Side-chain swaps in a nanobody against a Pseudomonas EthD domain-containing protein

Our target is an EthD domain-containing protein from Pseudomonas, possibly just one domain of it: MHIIAYVMRRKPGLSQEEFFKLYAEHGQVMAMAARGLLRYEQYPLRIAESRGDVYSTGLPEYDALSVYIFETAEDAEYTSRLNEVIVDSERFIDFATMITLPVNKRTVV

Our starting binder is a nanobody of 115 residues: EVQLVESGGGLVQTGDSLRLSCAASGSLFNVLAEAWFRQAPGKQRELVARVDSQGNIDYADFAKVRFTISRDTAKQTVYLQMSSLRPEDTAVYYCAVLQGFFLYWGQGTQVTVSS

Folding the sequences together gives this model.
């Protein structure tokens, strides 16, 4: 398995509402276009609540967390180079501030 | 401009089979993938099955055993054969085509599975 997380901010000039719409549409493009994609999870960030959001306060600095699980690193690389993926991503992601996190998964429950 | 029309939905009983069809009208060119999605009330639209330009097929876990995607390129039609239907399969089923940089959707066809 090859697992990548992205933490992203909306492209300058977009409202958060516009970003979340394009983000959801991106999920559909990835479902159609990605090679070897086993799982794709989208986590639009929300305002921290006074209860349940331990150690968090107020508005987050970022807009979303994405987690992709691919069969292989080669599938992830191939998918990342697809023009249809790149073009769709460029509609809403601020690549200048995006954080790319190669990760391992450990399931506790 | 491509238009997609789904057909074959309806009201059926648990254990029944249905065959959904998606006919494309207009010019198809540079088709990268064809797929079926479904959306139950109050849920997100989810992939059911996909076939890419190379003929590779991917199924969602719930569909792997019971559903089969196929296509007839001469008719510009994609099929979803659904078997052993369950009430949790109740949803609007959508056809989708990724052509070039554009994702096209049909209007959807309702599938209702009674217990």
């Amino acid at each position: 398995m090859h697992i990548i997380a992205y933490v992203m901010r909306r492209k300058p000039g977009l409202s958060q509402e516009e970003f979340f719409k394009l983000y959801a549409e991106h999920g559909q493009v990835m479902a159609m276009a990605a090679r070897g994609l086993l799982r794709y999870e989208q986590y639009p960030l929300r305002i921290a609540e006074s209860r349940g959001d331990v150690y968090s306060t107020g508005l987050p600095e970022y807009d979303a967390l994405s987690v992709y699980i691919f069969e292989t690193a080669e599938d992830a690389e191939y998918t990342s180079r697809l023009n249809e993926v790149i073009v769709d991503s460029e509609r809403f992601i601020d690549f200048a501030t995006m954080i790319t996190l190669p990760v391992n998964k450990r399931t506790v429950v | 401009e491509v238009q997609l029309v789904e057909s074959g939905g309806g009201l059926v009983q648990t254990g029944d089979s249905l065959r959904l069809s998606c006919a494309a009208s207009g010019s198809l060119f540079n088709v990268l993938a064809e797929a079926w999605f479904r959306q139950a009330p109050g849920k997100q639209r989810e992939l059911v099955a996909r076939v890419d330009s190379q003929g590779n097929i991917d199924y969602a876990d719930f569909a792997k055993v019971r559903f089969t995607i196929s296509r007839d390129t001469a008719k510009q039609t994609v099929y979803l054969q659904m078997s052993s239907l369950r009430p949790e399969d109740t949803a609007v089923y959508y056809c989708a085509v990724l052509q070039g940089f554009f994702l096209y959707w049909g209007q959807g066809t309702q599938v209702t599975v009674s217990s």

The site on the target includes a helical stretch bearing Gln28, Val29, Ala31, Met32 and Ala33, followed by a loop with Ala34, Arg35 and Leu37. Tyr78, Asn83, Glu84 and Val87 add more helical surface. Numbering runs sequentially along each chain and follows no antibody scheme.

At the outset, the binder's Ala33, Ala35, Phe37, Arg50, Ala96, Leu98 and Leu103 all touch target Met32. Its Leu32 and Phe101 reach target Glu84, and its Trp105 lies against target Gln28.

Every structure here is computed, and every verdict on binding comes from assessing those models, with nothing measured. We compare each variant with the parent, the best design up to that point.

1. We begin in CDR1 with p.Ala35Thr, and predicted affinity falls sharply. The binder's alanine rests against target Met32, whereas the threonine variant cannot be placed reliably on the target. Threonine adds a branch and a hydroxyl, so we can infer that this spot has little tolerance for bulk or polarity.

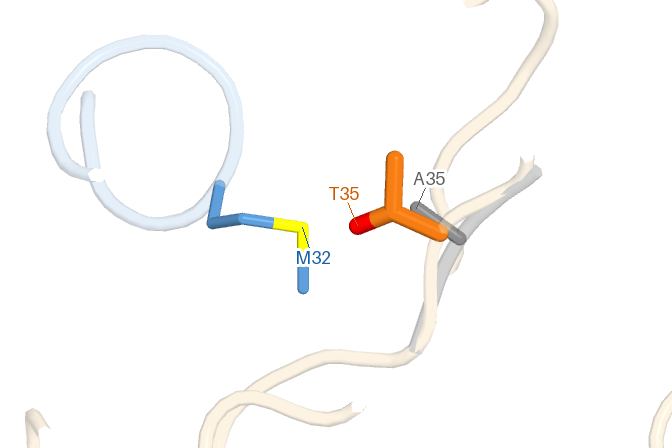
The p.Ala35Thr swap is overlaid on the parent's pose beside target Met32, with the old side chain gray, the new one orange and the target blue. Only one of the repeated predictions is pictured each time, with dashes for its possible hydrogen bonds; the text counts only contacts that most of the models share.

2. With p.Ala33Gly/p.Gly100Ser/p.Leu103Val, computed binding goes down steeply and the pose becomes uncertain. In the parent, binder Ala33 touches target Met32, Leu103 spans target Gln28 and Met32, and Gly100 grazes target Glu84. Two swaps strip carbon from around the methionine, a plausible cost, though we cannot separate the three.

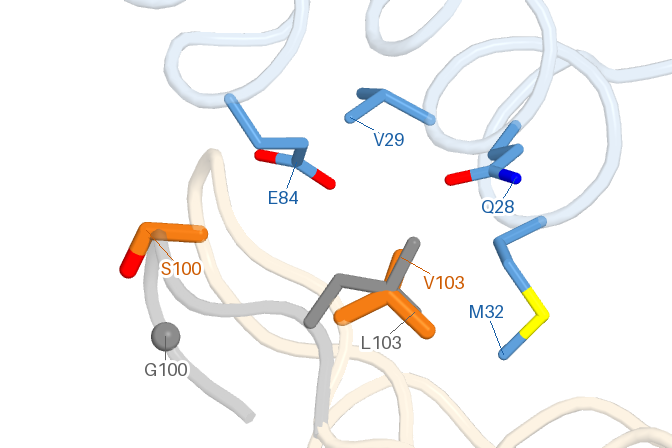
The p.Gly100Ser/p.Leu103Val swaps are overlaid on the parent's pose, with target Gln28, Val29, Met32 and Glu84.

3. Next comes p.Leu98Phe in CDR3, and the modelled interface deteriorates badly. The binder's leucine fits against target Met32 and Ala33, but phenylalanine yields no dependable arrangement. Both are hydrophobic, which suggests that shape matters: a rigid, flat ring may not fit where a branched chain does.

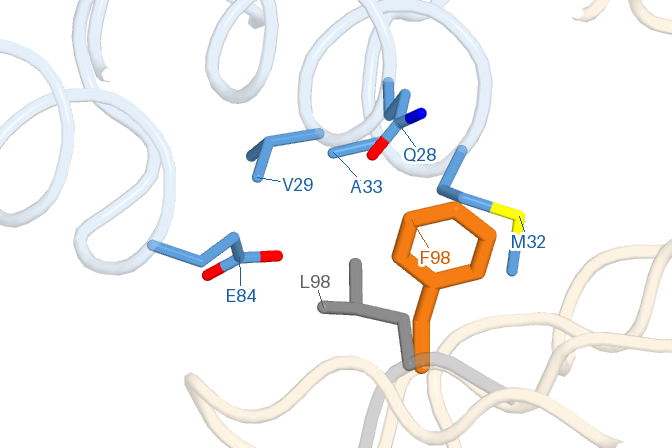
The p.Leu98Phe swap appears on the parent's pose, near target Met32, Ala33 and Glu84.

4. At the same position, p.Leu98Tyr is predicted to bind far more weakly. Again the leucine's fit against target Met32 and Ala33 gives way to an unresolved pose. Tyrosine's hydroxyl offers a hydrogen bond, but apparently nothing that makes up for the ring.

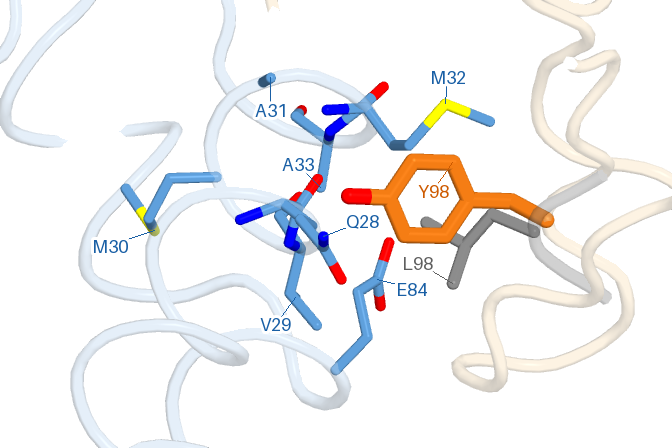
The p.Leu98Tyr swap is superimposed on the parent's pose, with target Gln28 through Ala33 and Glu84.

5. For p.Ala35Ser/p.Leu98His, the predicted effect is negative. Both original side chains offer nonpolar surface to target Met32, and both replacements are more polar. Burying polar groups without partners is costly, which may explain the result, but we have no trustworthy model of the new contacts.

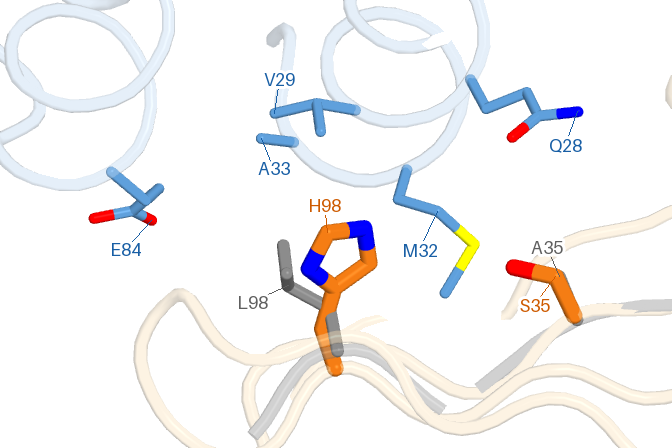
The p.Ala35Ser/p.Leu98His swaps sit on the parent's pose, near target Met32, Ala33 and Glu84.

6. Now take p.Ala96Thr/p.Phe101Ser, for which computed binding goes down. Binder Ala96 adjoins target Met32, while Phe101 covers target Asn83, Glu84 and Val87. The variant has no settled position. Crowding at the methionine or loss of the aromatic cover could be responsible, and this pair cannot tell us which.

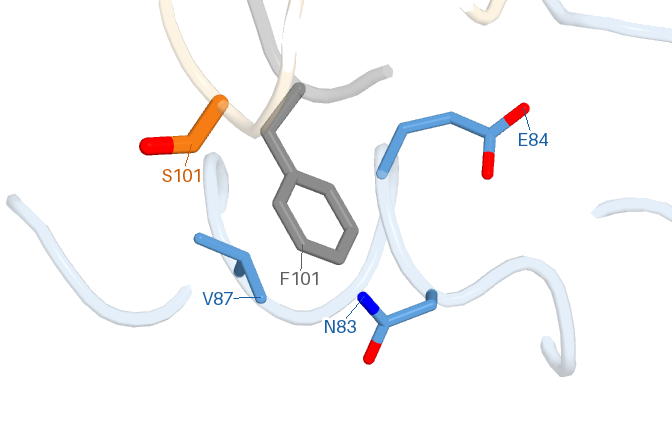
The p.Phe101Ser swap is shown with target Asn83, Glu84 and Val87.

7. Combining p.Ala35Thr/p.Leu98His makes predicted affinity fall a long way. Two nonpolar contacts with target Met32 are altered, and no convincing complex emerges. The threonine alone is already very costly in variant 1, so we learn little about the histidine.

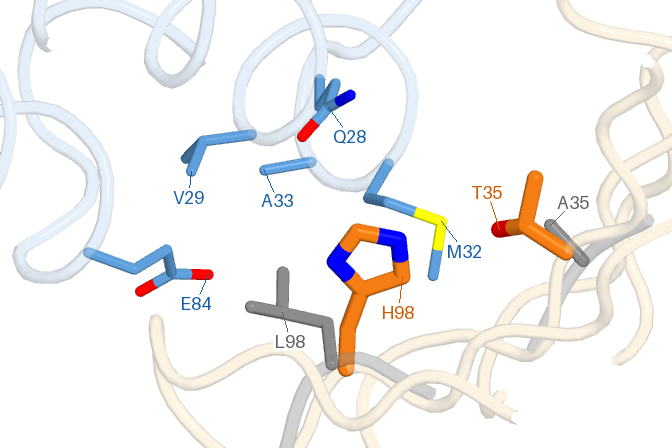
The p.Ala35Thr/p.Leu98His swaps are laid over the parent's pose, with target Gln28, Met32, Ala33 and Glu84.

8. Under p.Val97Pro, the modelled interface deteriorates severely. The binder's valine only brushes target Met32, so that contact hardly explains why the pose becomes unreliable. Proline removes a backbone hydrogen-bond donor and restricts the chain, and it may distort the base of CDR3, where Ala96 and Leu98 both meet the target.

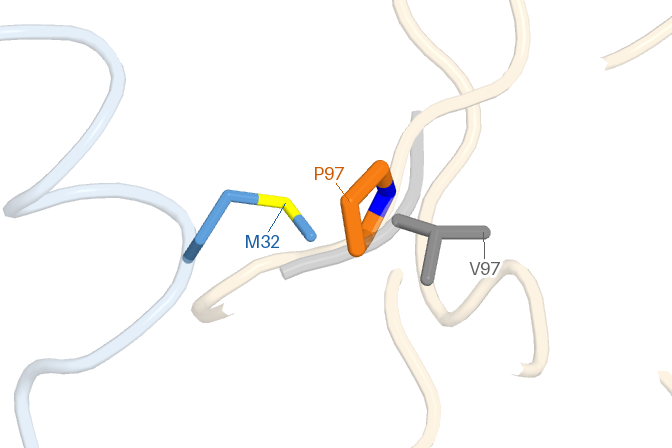
The p.Val97Pro swap is placed on the parent's pose beside target Met32.

9. The variant p.Leu32Ser/p.Ala33Ile/p.Gly100Tyr is predicted to bind much more weakly. In the parent, binder Leu32 leans on target Glu84, Gly100 skims it, and Ala33 meets target Met32. We cannot locate the new side chains with confidence. Two tiny residues become large ones, so crowding is a reasonable suspicion.

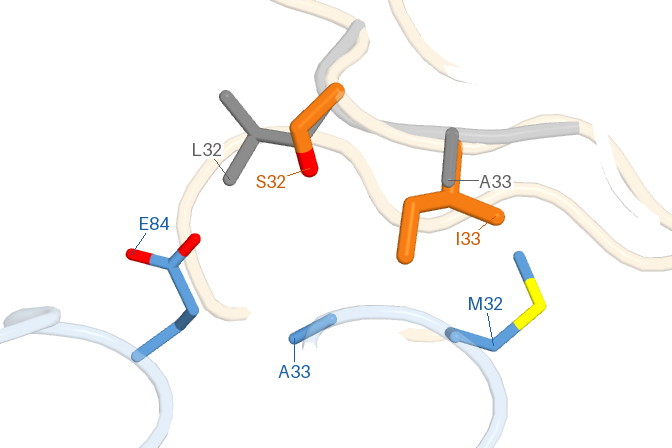
The p.Leu32Ser/p.Ala33Ile swaps are overlaid on the parent's pose, with target Met32, Ala33 and Glu84.

10. With p.Phe29Ser/p.Leu32Ser/p.Phe101Ala, predicted affinity rises. Binder Ser32 hydrogen-bonds to target Glu84, a natural partner for a hydroxyl, where leucine merely pressed against it. Ala101 keeps target Val87 but gives up the ring's contacts with Asn83 and Glu84, and binder Leu98 now reaches Glu84. Binder position 29 has no consistent contact before or after. The hydrogen bond is an attractive explanation, although no swap is isolated. This variant becomes the parent.

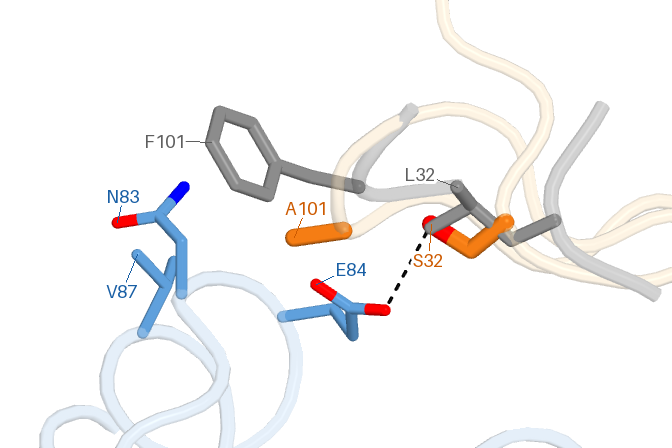
The p.Leu32Ser/p.Phe101Ala swaps are shown with target Asn83, Glu84 and Val87.

11. For p.Glu34Asp/p.Ala96Gly/p.Leu103Ile, computed binding is essentially unchanged. Binder Gly96 loses most of alanine's contact with target Met32, while Ile103 keeps target Gln28 and Met32 and adds Val29. Binder position 34 stays at the fringe of the methionine, and Ala101 replaces Leu98 against target Glu84. Gains and losses may cancel, and we keep the parent.

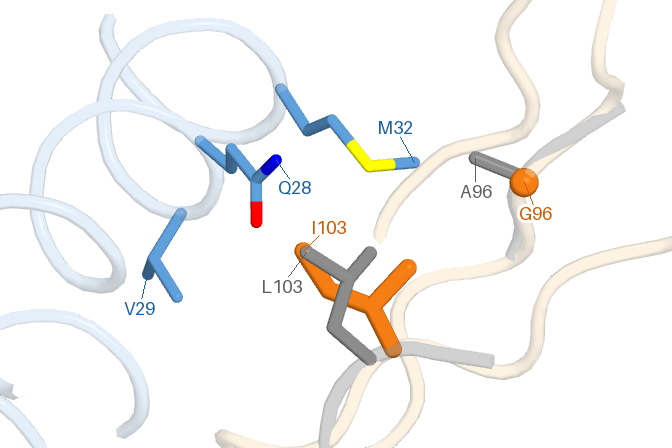
The p.Ala96Gly/p.Leu103Ile swaps are shown with target Gln28, Val29 and Met32.

12. On its own, p.Leu103Ala has a strongly negative predicted effect. The binder's leucine bridges target Gln28 and Met32, and with alanine the pose is no longer dependable. Alongside the valine in variant 2 and the isoleucine in variant 11, this suggests a need for a hydrophobic chain of about leucine's size.

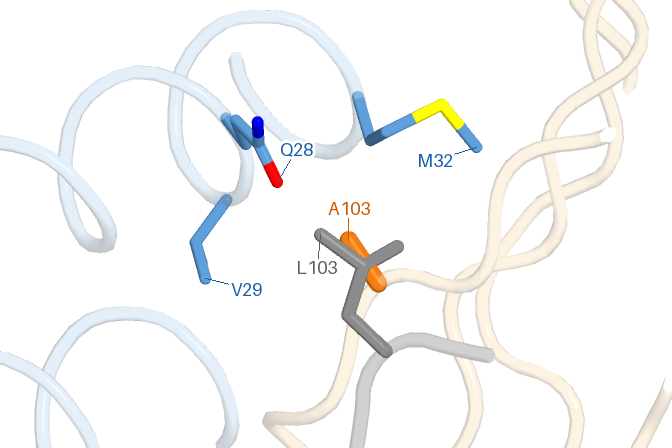
The p.Leu103Ala swap is shown with target Gln28, Val29 and Met32.

13. With p.Arg50Asp/p.Ala96Val, computed binding goes down heavily, leaving no credible pose. Binder Arg50, in CDR2, lies along target Met32 and hydrogen-bonds to the backbone of target Ala31, Met32 and Ala34. Aspartate is short and cannot donate to backbone carbonyls, while valine enlarges the alanine beside the methionine. Either could account for the loss.

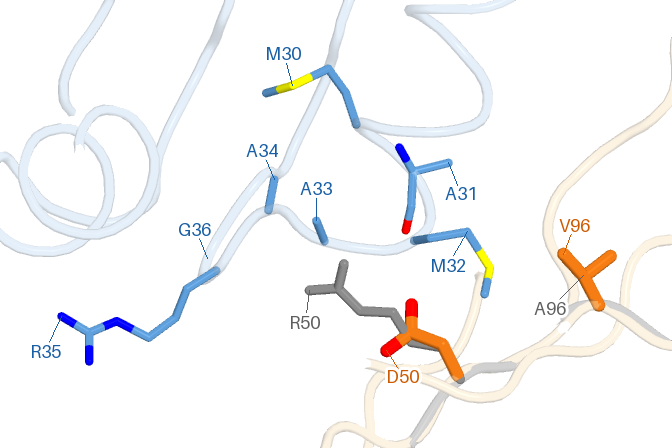
The p.Arg50Asp/p.Ala96Val swaps are superimposed on the parent's pose, with target Met30 through Gly36.

14. Also in CDR2 we have p.Asp58Lys, and the modelled interface improves. The binder's aspartate makes no lasting contact, but lysine hydrogen-bonds to the backbone of target Leu37, presumably because it is longer and can donate to a carbonyl. Nearby, binder Phe37 trades target Ala31 for Gln28, and binder Leu47 picks up Ala31. Binder Arg50 loses its bond to target Ala31, and Leu103 leaves target Gln28. Here a single swap earns the credit, and we carry it forward.

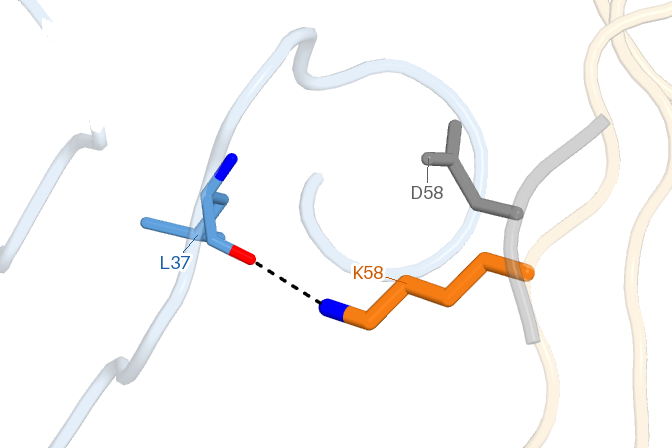
The p.Asp58Lys swap is shown beside target Leu37.

15. With p.Arg50Tyr/p.Lys58Phe/p.Ala96Met, predicted affinity falls drastically and the binder's placement is uncertain. The swaps remove the side chains that bond to the target backbone, Arg50 at Met32 and Ala34, and Lys58 at Leu37. They also put a long chain where binder Ala96 meets target Met32. Lost bonds and crowding are both plausible causes.

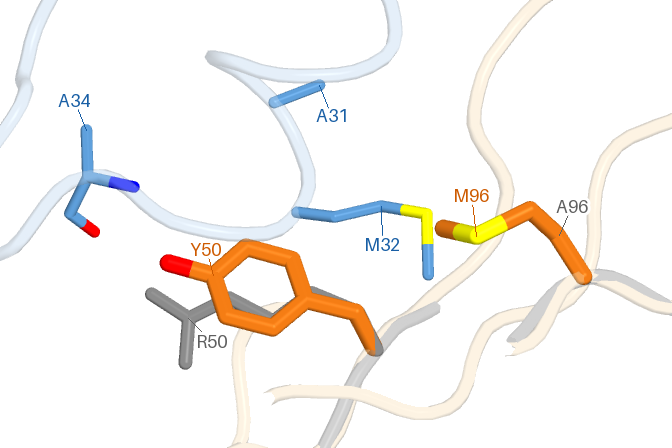
The p.Arg50Tyr/p.Ala96Met swaps appear on the parent's pose, with target Ala31, Met32 and Ala34.

16. In CDR3, p.Gly100Asn/p.Phe102Arg is predicted to bind more tightly. Binder Gly100 only grazes target Glu84, and neither Phe102 nor the two new residues holds a regular contact. Binder Ser32 now nestles against Glu84 as well as bonding to it. The contacts do little to explain the gain, which may come indirectly through loop shape. We keep both swaps.

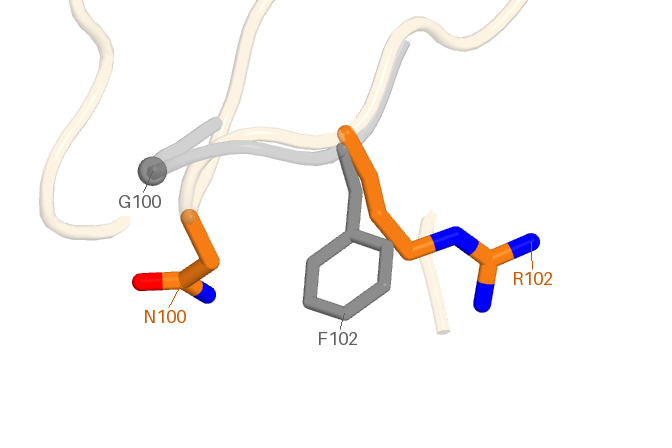
The p.Gly100Asn/p.Phe102Arg swaps are shown with no target residue near enough to draw.

The best design overall is variant 16, which carries p.Phe29Ser/p.Leu32Ser/p.Asp58Lys/p.Gly100Asn/p.Phe101Ala/p.Phe102Arg. Its interface is modelled with confidence, and its predicted binding is far better than at the start.

Here is its sequence: EVQLVESGGGLVQTGDSLRLSCAASGSLSNVSAEAWFRQAPGKQRELVARVDSQGNIKYADFAKVRFTISRDTAKQTVYLQMSSLRPEDTAVYYCAVLQNARLYWGQGTQVTVSS

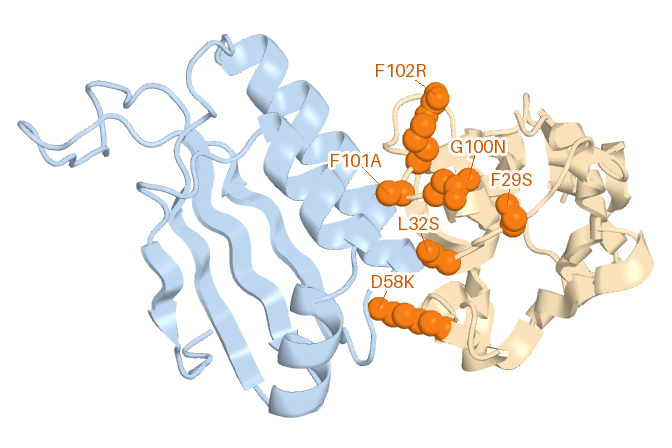
The whole final complex shows the target in pale blue, the binder in pale orange and the side chains changed from the start as orange spheres.

So what does this target want? The predictions favor a close, largely nonpolar enclosure for its Met32. On the binder, that means small residues at 33, 35 and 96, leucine at 98, and leucine or perhaps isoleucine at 103. Framework Phe37, Leu47 and Trp105 extend the contact over target Gln28 and Ala31.

Around that core, the predictions favor long hydrogen-bond donors at binder positions 50 and 58, reaching the backbone of target Ala34 and Leu37. They also favor Ser32 facing target Glu84, Ala101 against target Val87, and polar residues at 100 and 102, though these appear only in combinations.

The clearest things to avoid in the binder, according to the models, are threonine at 35, proline at 97, aromatic rings at 98 and alanine at 103. Enlarging Ala33 or Ala96 and replacing Arg50 also look unfavorable, with the evidence there limited to combined swaps.